# Binding the sheet and loops of a bacterial lipocalin-like protein

The surface covered by this binder is a stretch of β-strands and adjoining loops on a bacterial lipocalin-like domain-containing protein. It mixes nonpolar leucines, prolines and aromatic rings with polar and charged side chains. The binder is a helical miniprotein of 63 residues.

Target sequence: MTRLRARLALAAAIGLLGVAATGAAQDVPAVDVQGAWNAESYILSDGTAHRVAGRIFFTGNDWTVLFFVMEGGEAKRGSGEGGSFTLTGDQLLLTHRYHLSAGEAMPGLAASELRMVARGPDDDAPEEPCQVVRGGERLRLNFPSGNAMTFTRSTRR

Starting binder sequence: MTFKQKFELKMDKALEKYLERTIKAMKEGNQQVLADNAYGIKGVTREELEEKLAAVRARLRAA

Modelled complex:
């Protein structure tokens, strides 16, 4: 916990939930999410996967994403979102202050009317508790719904 | 309470709110809330979310 940094790998202050698997994340060092990540897939809890184009950025304590859900090379749904975040271990809490989205129905995704939201710093804002998994240049966000989104580190050239 | 315990509590409170809002929207057919918070919660039944809500509430009561 306090000892010298979050050096403890896994283990100690683990989540008790399942026997081994889910607890591993509580004591690991905070996942390094800073920077830009290219969106790849949006995966529904039933395994249906949609290709996604876009990027998520984590800068300081702020996050922003712009992405499109693709079908046949065409963007069918779009979402731009952002706000602040906190991250401890693999537990990522997204505060949603900005939201702009619309889209057509796709398998497992209902049609969505245009929605525009901007919340000031003093307004209540919804929080979304996610789990982050990073493996090298890949990042996965697991959402509370059971859906997930995958990314690769953006290489700027 | 340690910093880690405080953060875990914050996450569980956020999860409780998320699940309550989503389950309420399912019961009421509120597509705007469903679109906002869940990114297509299809494939997840209300019963599954209610089980998750009961579990997080039990954790919160024990905290």
């Amino acid at each position: 916990m306090t000892r010298l940094r979050a050096r403890l790998a896994l283990a100690a202050a683990i989540g008790l939930l399942g026997v081994a698997a889910t607890g591993a994340a509580q004591d690991v060092p905070a996942v390094d999410v800073q920077g830009a990540w290219n969106a790849e897939s949006y995966i529904l809890s039933d395994g249906t996967a949609h290709r996604v184009a876009g990027r998520i950025f984590f800068t300081g304590n702020d996050w922003t994403v712009l992405f499109f859900v693709m079908e046949g090379g065409e963007a069918k749904r779009g979402s731009g979102e952002g706000g602040s975040f906190t991250l401890t271990g693999d537990q990522l809490l997204l505060t949603h202050r900005y939201h702009l989205s619309a889209g057509e129905a796709m398998p497992g995704l209902a049609a969505s009317e245009l929605r525009m939201v901007a919340r000031g710093p003093d307004d209540d804002a919804p929080e979304e508790p996610c789990q982050v998994v990073r493996g090298g240049e890949r990042l996965r966000l697991n959402f509370p719904s059971g859906n997930a989104m995958t990314f690769t580190r953006s290489t700027r050239r | 309470m340690t910093f880690k315990q405080k953060f875990e509590l914050k996450m569980d409170k956020a999860l409780e709110k998320y699940l309550e809002r989503t389950i309420k929207a399912m019961k009421e057919g509120n597509q705007q809330v469903l679109a906002d918070n869940a990114y297509g919660i299809k494939g997840v039944t209300r019963e599954e979310l209610e089980e998750k809500l009961a579990a997080v509430r039990a954790r919160l009561r024990a905290a």

None of these binders has been made or assayed, so every structure and binding effect is a prediction. Each mutant is built from and compared with the reference, the best design up to that point, beginning with the starting binder.

## Helix 1 and the binding loop

Q: What is the effect of changing binder lysine 4 to histidine, glutamate 8 to leucine, methionine 11 to aspartate and lysine 42 to isoleucine?

A: The combination is predicted to be damaging and is not kept. In the reference, Met11 rests on target Gln91, Leu92, Leu93 and Pro129, and Lys42 on target Gly108, while Lys4 and Glu8 make little or no contact. The mutant cannot be placed reliably. A charge on methionine's largely nonpolar patch is a plausible cause, though no replacement is isolated.

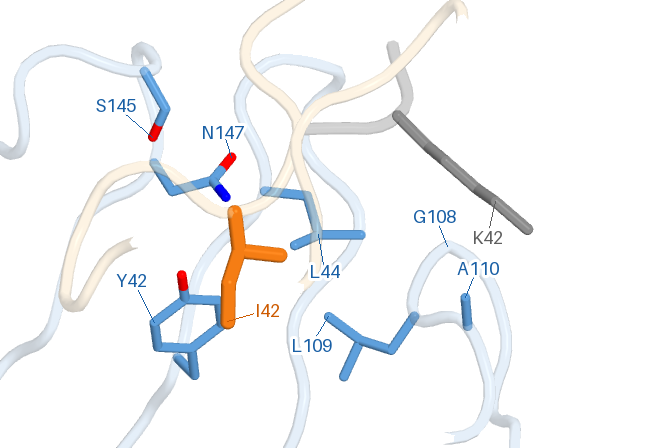
Lysine 42 (gray) to isoleucine (orange), overlaid on the reference pose, with target residues including Gly108 and Leu109 in blue. In every panel, a dashed line is a polar contact in that particular model; the description keeps to bonds found in a majority of the models.

Q: What happens with methionine 11 to leucine alone?

A: This is predicted to destabilize the complex, so Met11 stays. Its contacts around target Leu93 and Pro129 give way to an uncertain binding position. Both side chains are hydrophobic, which suggests that methionine's reach and flexibility suit the patch better than branched leucine does.

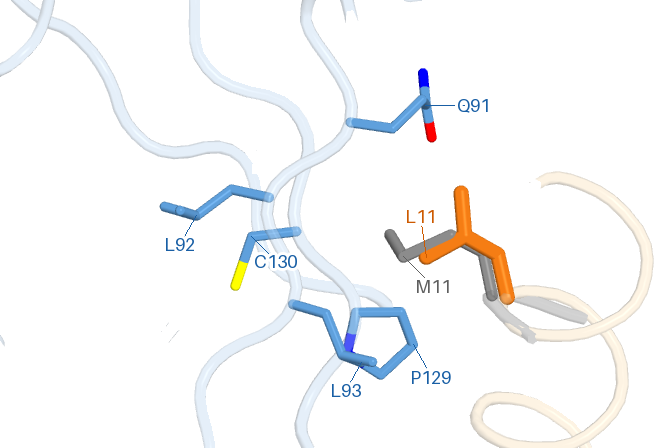
Methionine 11 to leucine, beside target Gln91, Leu93 and Pro129.

Q: How does the loop respond to alanine 38 to proline, tyrosine 39 to glutamate, isoleucine 41 to methionine and lysine 42 to isoleucine?

A: These replacements are predicted to be tolerated, without a gain, and the reference stands. Tyr39 lies against target Tyr42 and Phe67, whereas Glu39 sits by the like-charged target Glu128. Met41 and Ile42 only graze the surface. As the binder shifts, Pro38 meets target His96 and Val44 meets target Ser145, perhaps offsetting the lost ring.

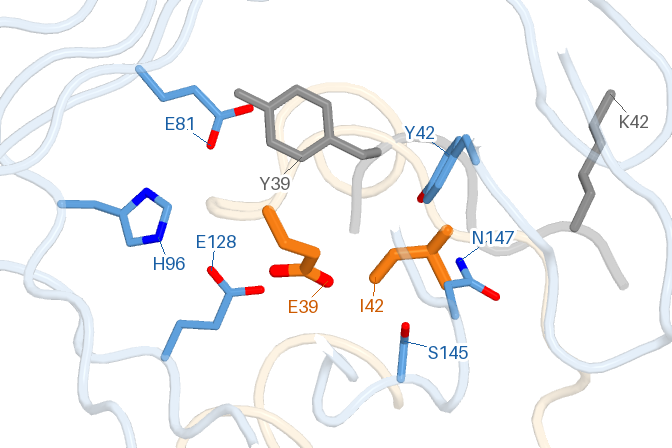
Tyrosine 39 to glutamate and lysine 42 to isoleucine near target Tyr42 and Glu128, with the reference overlaid on the new pose.

Q: What follows from tyrosine 18 to histidine with arginine 21 to isoleucine?

A: A damaging effect is predicted, and both are dropped. The reference sets Tyr18 against target Pro144 and Arg21 near target Arg115; the mutant has no dependable placement. Removing that charge repulsion might help, so the smaller ring at 18 is a suspect, although either replacement could be responsible.

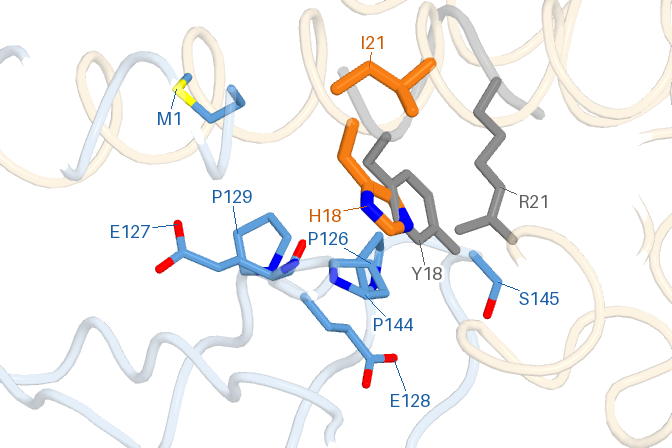
Tyrosine 18 to histidine and arginine 21 to isoleucine, with target Pro126, Pro129 and Pro144.

Q: How does lysine 42 to aspartate fare?

A: It is predicted to be advantageous and becomes the reference. Where Lys42 leans on target Gly108, Asp42 hydrogen-bonds to target Tyr42, contacts target Leu109 and makes a backbone hydrogen bond to target Asn147. The binder shifts, adding contacts with target Pro129 and Pro144 but losing others, including Asp36's salt bridge to target Arg115. A short hydrogen-bond acceptor seems to seat this loop better than lysine.

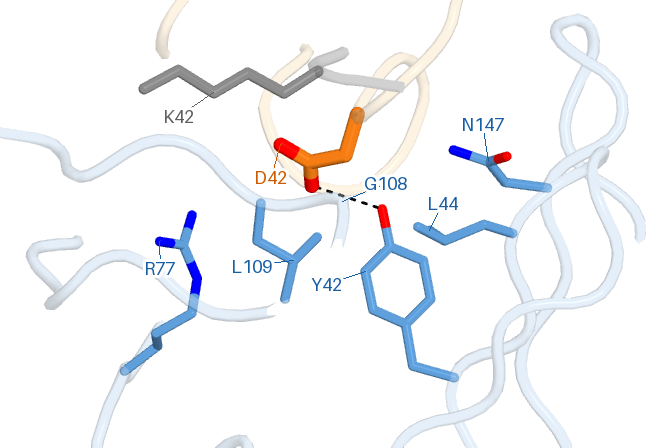
Lysine 42 to aspartate among target Tyr42, Leu109 and Asn147, with the earlier binder overlaid on the new pose.

## Helices 2 and 3 and the start of the loop

Q: What does lysine 52 to phenylalanine do in helix 3?

A: It is predicted to destabilize the complex severely, and Lys52 is retained. Lysine touches target Ser145, but with phenylalanine no clear binding arrangement emerges. A rigid ring may suit this polar edge poorly, though that contact hardly explains so large an effect.

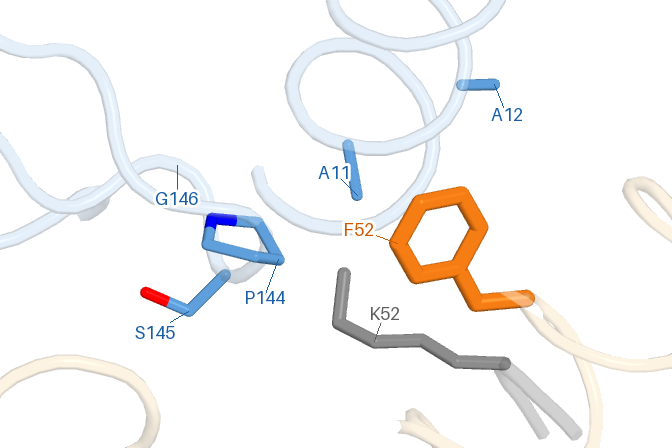
Lysine 52 to phenylalanine, near target Pro144, Ser145 and Gly146.

Q: What comes of glutamine 31 to lysine with aspartate 36 to glutamate?

A: The pair is predicted to stabilize the complex greatly and is carried forward. Asp36 forms a salt bridge with target Arg119; Glu36 keeps it, adds one to target Arg115 and lies against target His99. Position 31 goes from brushing target Arg115 to no lasting contact. Glutamate's longer reach into this basic patch is the likelier explanation.

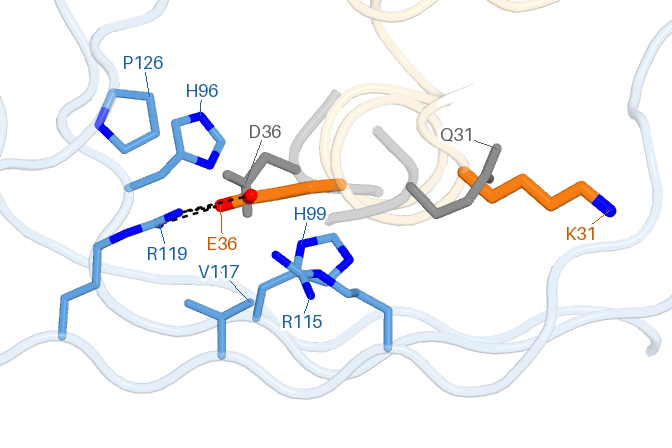
Aspartate 36 to glutamate and glutamine 31 to lysine, with target His99, Arg115 and Arg119.

## Helix 1 and the target's prolines

Q: What results from phenylalanine 7 to proline, tyrosine 18 to arginine, arginine 21 to valine and alanine 38 to leucine?

A: This set is predicted to be highly damaging and is discarded. In the reference, Phe7 covers target Thr88 and Gln91, Tyr18 covers target Glu128, Pro129 and Pro144, and Arg21 meets target Pro126. Ala38 makes scant contact. The mutant's position is unresolved. Proline may disrupt helix 1 and arginine may substitute poorly for a ring, but their effects cannot be separated.

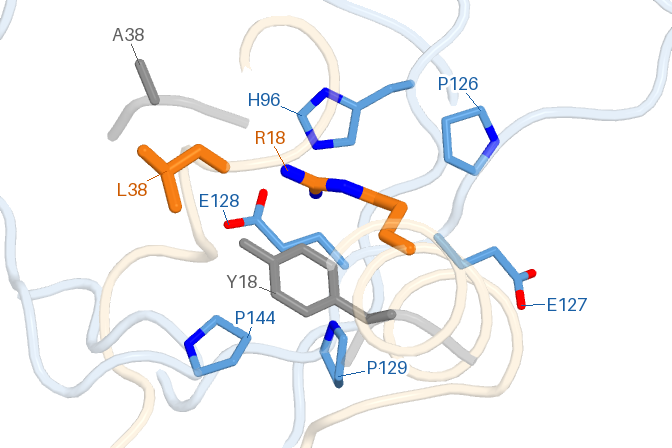
Tyrosine 18 to arginine and alanine 38 to leucine, overlaid on the reference pose near target His96, Pro129 and Pro144.

Q: How do phenylalanine 3 to glutamate and tyrosine 18 to tryptophan affect the complex?

A: Together they are predicted to stabilize it, giving a new reference. Glu3 gives up Phe3's contact with target Asp27, and Leu15 leaves target Pro144. Trp18 keeps tyrosine's target partners, Glu128, Pro129 and Pro144. Aromatic rings stack well on prolines, so the broader indole may cover them better, although the contacts alone do not explain the gain.

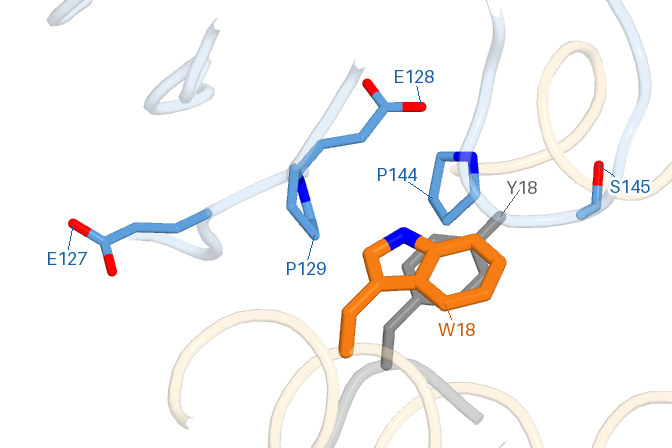
Tyrosine 18 to tryptophan, with target Glu128, Pro129 and Pro144.

## The loop and its neighboring helices

Q: What happens on changing lysine 31 to glutamine and tyrosine 39 to glycine?

A: The mutant is predicted to be tolerated, about level with the reference, which stays. Gln31 skims target Arg115. Gly39 loses the ring's packing on target Tyr42, Phe67, Val69 and Ser79, but adds backbone hydrogen bonds to target Glu128 and Asn147. The binder moves, and Glu36 trades its bridge to target Arg115 for contact with target Val117. Gains and losses apparently balance.

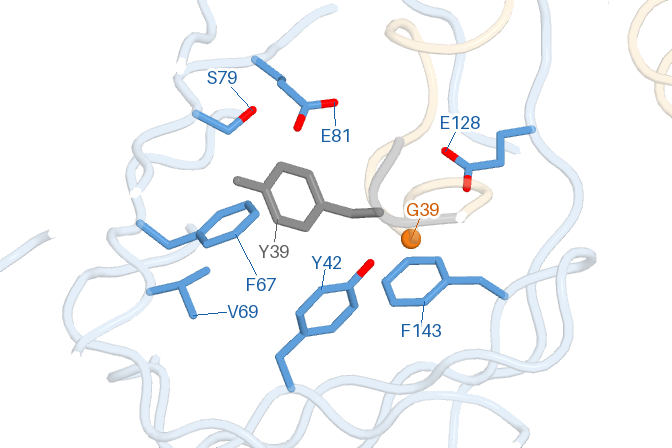
Tyrosine 39 to glycine, with target Tyr42, Phe67 and Glu128.

Q: What if tyrosine 39 to glycine accompanies isoleucine 41 to threonine?

A: Little change is predicted, and neither is adopted. Gly39 lacks the ring's contacts but makes backbone hydrogen bonds to target Tyr42 and Asn147. Thr41, like isoleucine, scarcely reaches target Ser145 and Asn147. The backbone at 39 appears able to serve without the ring.

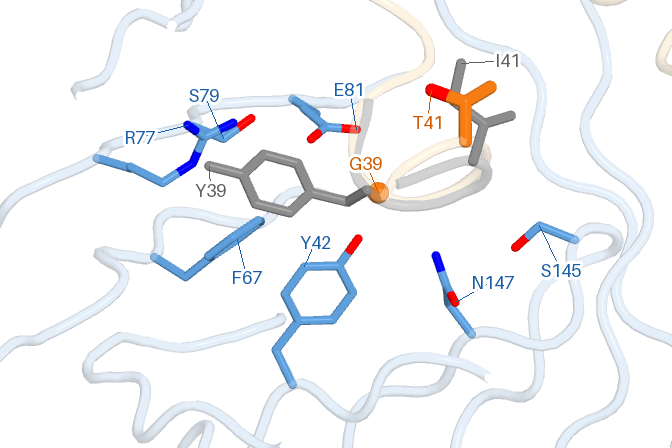
Tyrosine 39 to glycine and isoleucine 41 to threonine, near target Tyr42, Ser145 and Asn147.

Q: What is the effect of glutamine 32 to glutamate with glutamate 36 to histidine?

A: Strong destabilization is predicted, so the reference holds. Gln32 hydrogen-bonds to target Arg115, which Glu32 hardly contacts despite its opposite charge. His36 meets target Pro126 in place of glutamate's salt bridges to target Arg115 and Arg119. Either loss could loosen the hold on the basic patch.

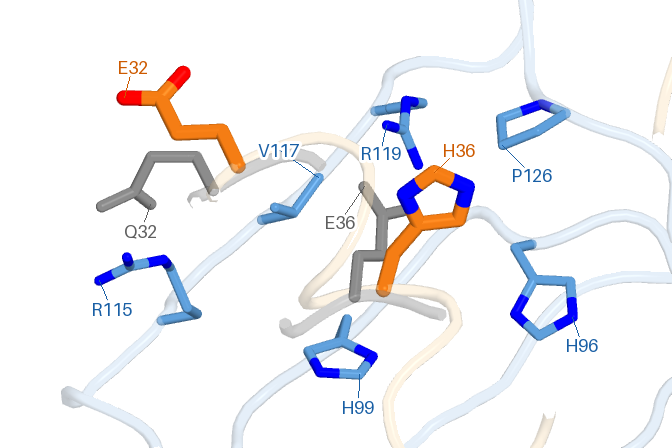
Glutamate 36 to histidine and glutamine 32 to glutamate, with target Arg115, Arg119 and Pro126.

Q: How about glutamate 36 to leucine with isoleucine 41 to glutamine?

A: These are predicted to be very damaging and are set aside. Leu36 forms no salt bridges and only brushes target Glu81 and His99, while position 41 remains marginal. In the shifted binder, Asp42 also loses its hydrogen bond to target Tyr42. The missing charge at 36 is the probable cause.

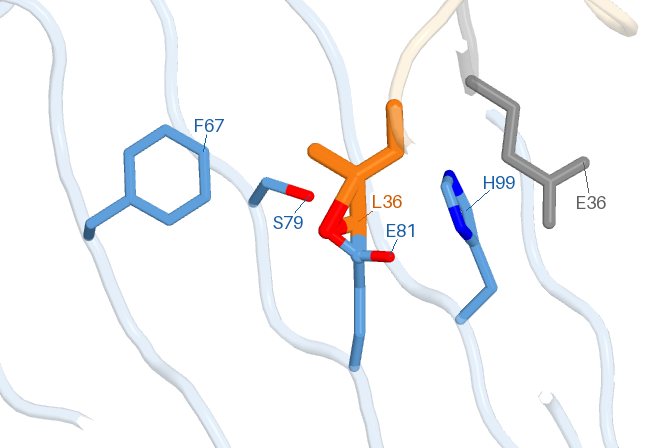
Glutamate 36 to leucine near target Glu81 and His99, with the reference overlaid on the new pose.

Q: What does lysine 31 to glutamine do by itself?

A: It is predicted to be neutral, leaving the reference unchanged. Neither side chain holds a contact with the target. This supports the inference that Glu36 supplies the gain in its earlier pairing with Lys31.

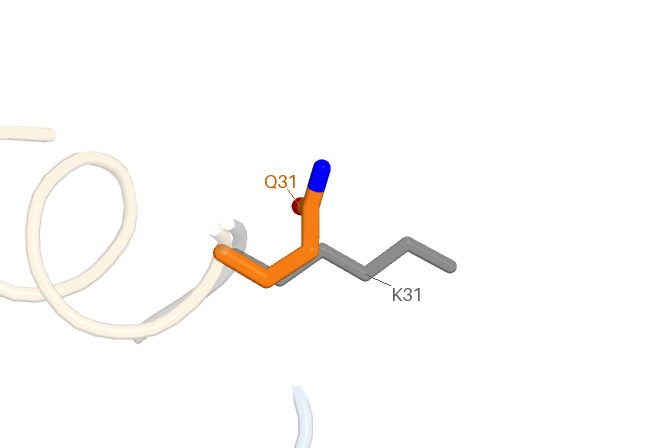
Lysine 31 to glutamine, with no target residue near enough to draw.

Q: What follows from combining phenylalanine 7 to valine, lysine 31 to glutamine, tyrosine 39 to glycine and aspartate 42 to glutamate?

A: The combination is predicted to be advantageous, and all four enter the reference. Val7 still contacts target Thr88 and Gln91, Gln31 stays peripheral, and Gly39 again exchanges ring packing for backbone hydrogen bonds. Glu42 swaps aspartate's hydrogen bond to target Tyr42 for a salt bridge with target Arg77. As the binder shifts, Arg21 leaves the like-charged target Arg119 and bonds to the backbone of target Glu127, while Glu36 loses its bridge to target Arg115. The replacements at 31 and 39 are neutral as a pair, so the gain probably involves Glu42 or Val7, perhaps helped by a more flexible loop.

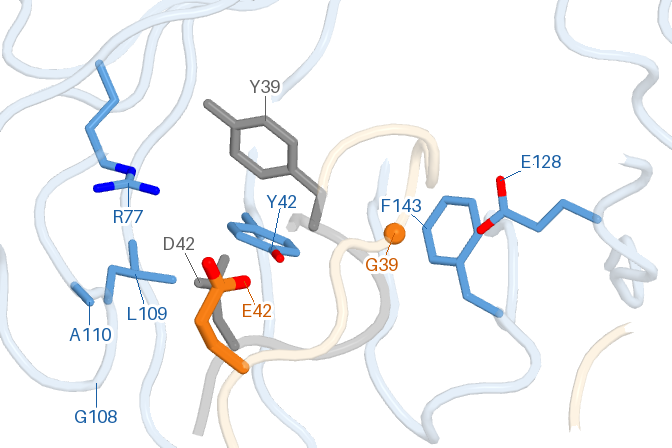
Tyrosine 39 to glycine and aspartate 42 to glutamate, with target Tyr42, Arg77 and Glu128.

Q: How do leucine 15 to valine and glycine 39 to alanine fare?

A: They are predicted to destabilize the complex markedly and are not kept. Val15 retains leucine's contact with target Pro129. Ala39 gains target Phe67 but loses the backbone bond to target Glu128, and the repositioned binder sheds contacts made by Arg21, Gln32 and Glu36. The added methyl may disturb this particular loop arrangement, although earlier references accommodate tyrosine here. Valine, a poorer helix former, could also be responsible.

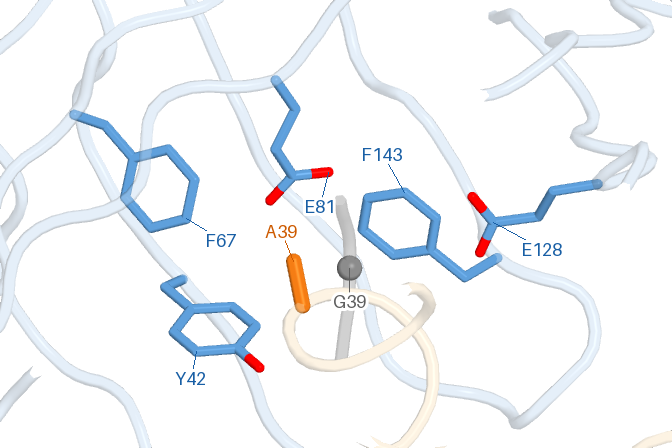
Glycine 39 to alanine, with target Tyr42, Phe67 and Glu128.

Q: What comes of tryptophan 18 to arginine with glutamate 36 to valine?

A: The prediction is severely damaging, and the reference remains. Arg18 forms a salt bridge with target Glu128 but abandons tryptophan's contacts with target Pro129, Pro144 and Ser145. The binder shifts, and Val36 loses all of glutamate's contacts, including the bridge to target Arg119. The new charge pair seems unable to repay these combined losses.

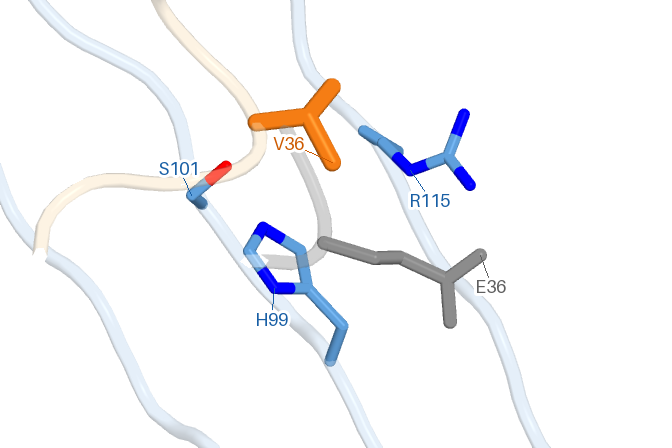
Glutamate 36 to valine near target His99 and Arg115, with the reference overlaid on the new pose.

## The whole interface

The best design overall carries Glu3, Val7, Trp18, Glu36, Gly39 and Glu42. It is predicted to be far more favorable than the start, with a confidently modelled interface.

Its sequence: MTEKQKVELKMDKALEKWLERTIKAMKEGNQQVLAENAGGIEGVTREELEEKLAAVRARLRAA

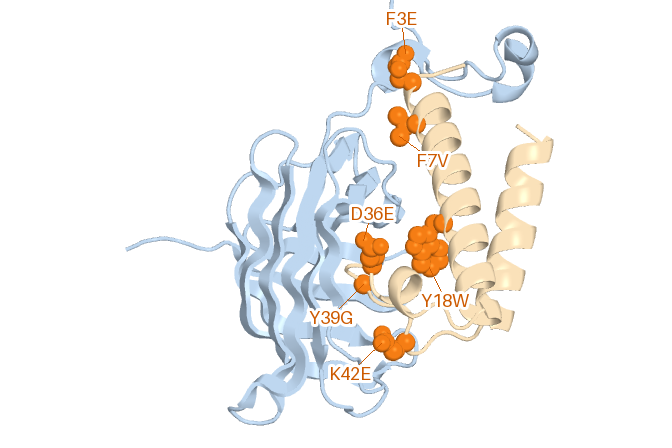
The whole final complex, with the target pale blue, the binder pale orange and side chains that differ from the start as orange spheres.

Along binder helix 1, the predictions favor a nonpolar face: flexible methionine at 11 against target Leu93 and Pro129, Ala14 and Leu15 beside it, and a large aromatic ring at 18 across target Pro129 and Pro144. In the loop they favor two acids, glutamate at 36 for the basic patch around target Arg119, and aspartate or glutamate at 42 for target Tyr42 or Arg77. Between them, binder residues 38 to 40 hydrogen-bond through their backbone, with glycine at 39 in the best design. Gln32 rests on target Arg115, while binder positions 31 and 41 appear to contribute little.

The predictions argue against leucine at binder position 11 and phenylalanine at 52, each unfavorable alone. With less certainty, because the evidence comes from combined replacements, they also favor avoiding a charge at 11, histidine or arginine at 18, proline in helix 1, valine at 15 paired with alanine at 39, and loss of the negative charge at 36.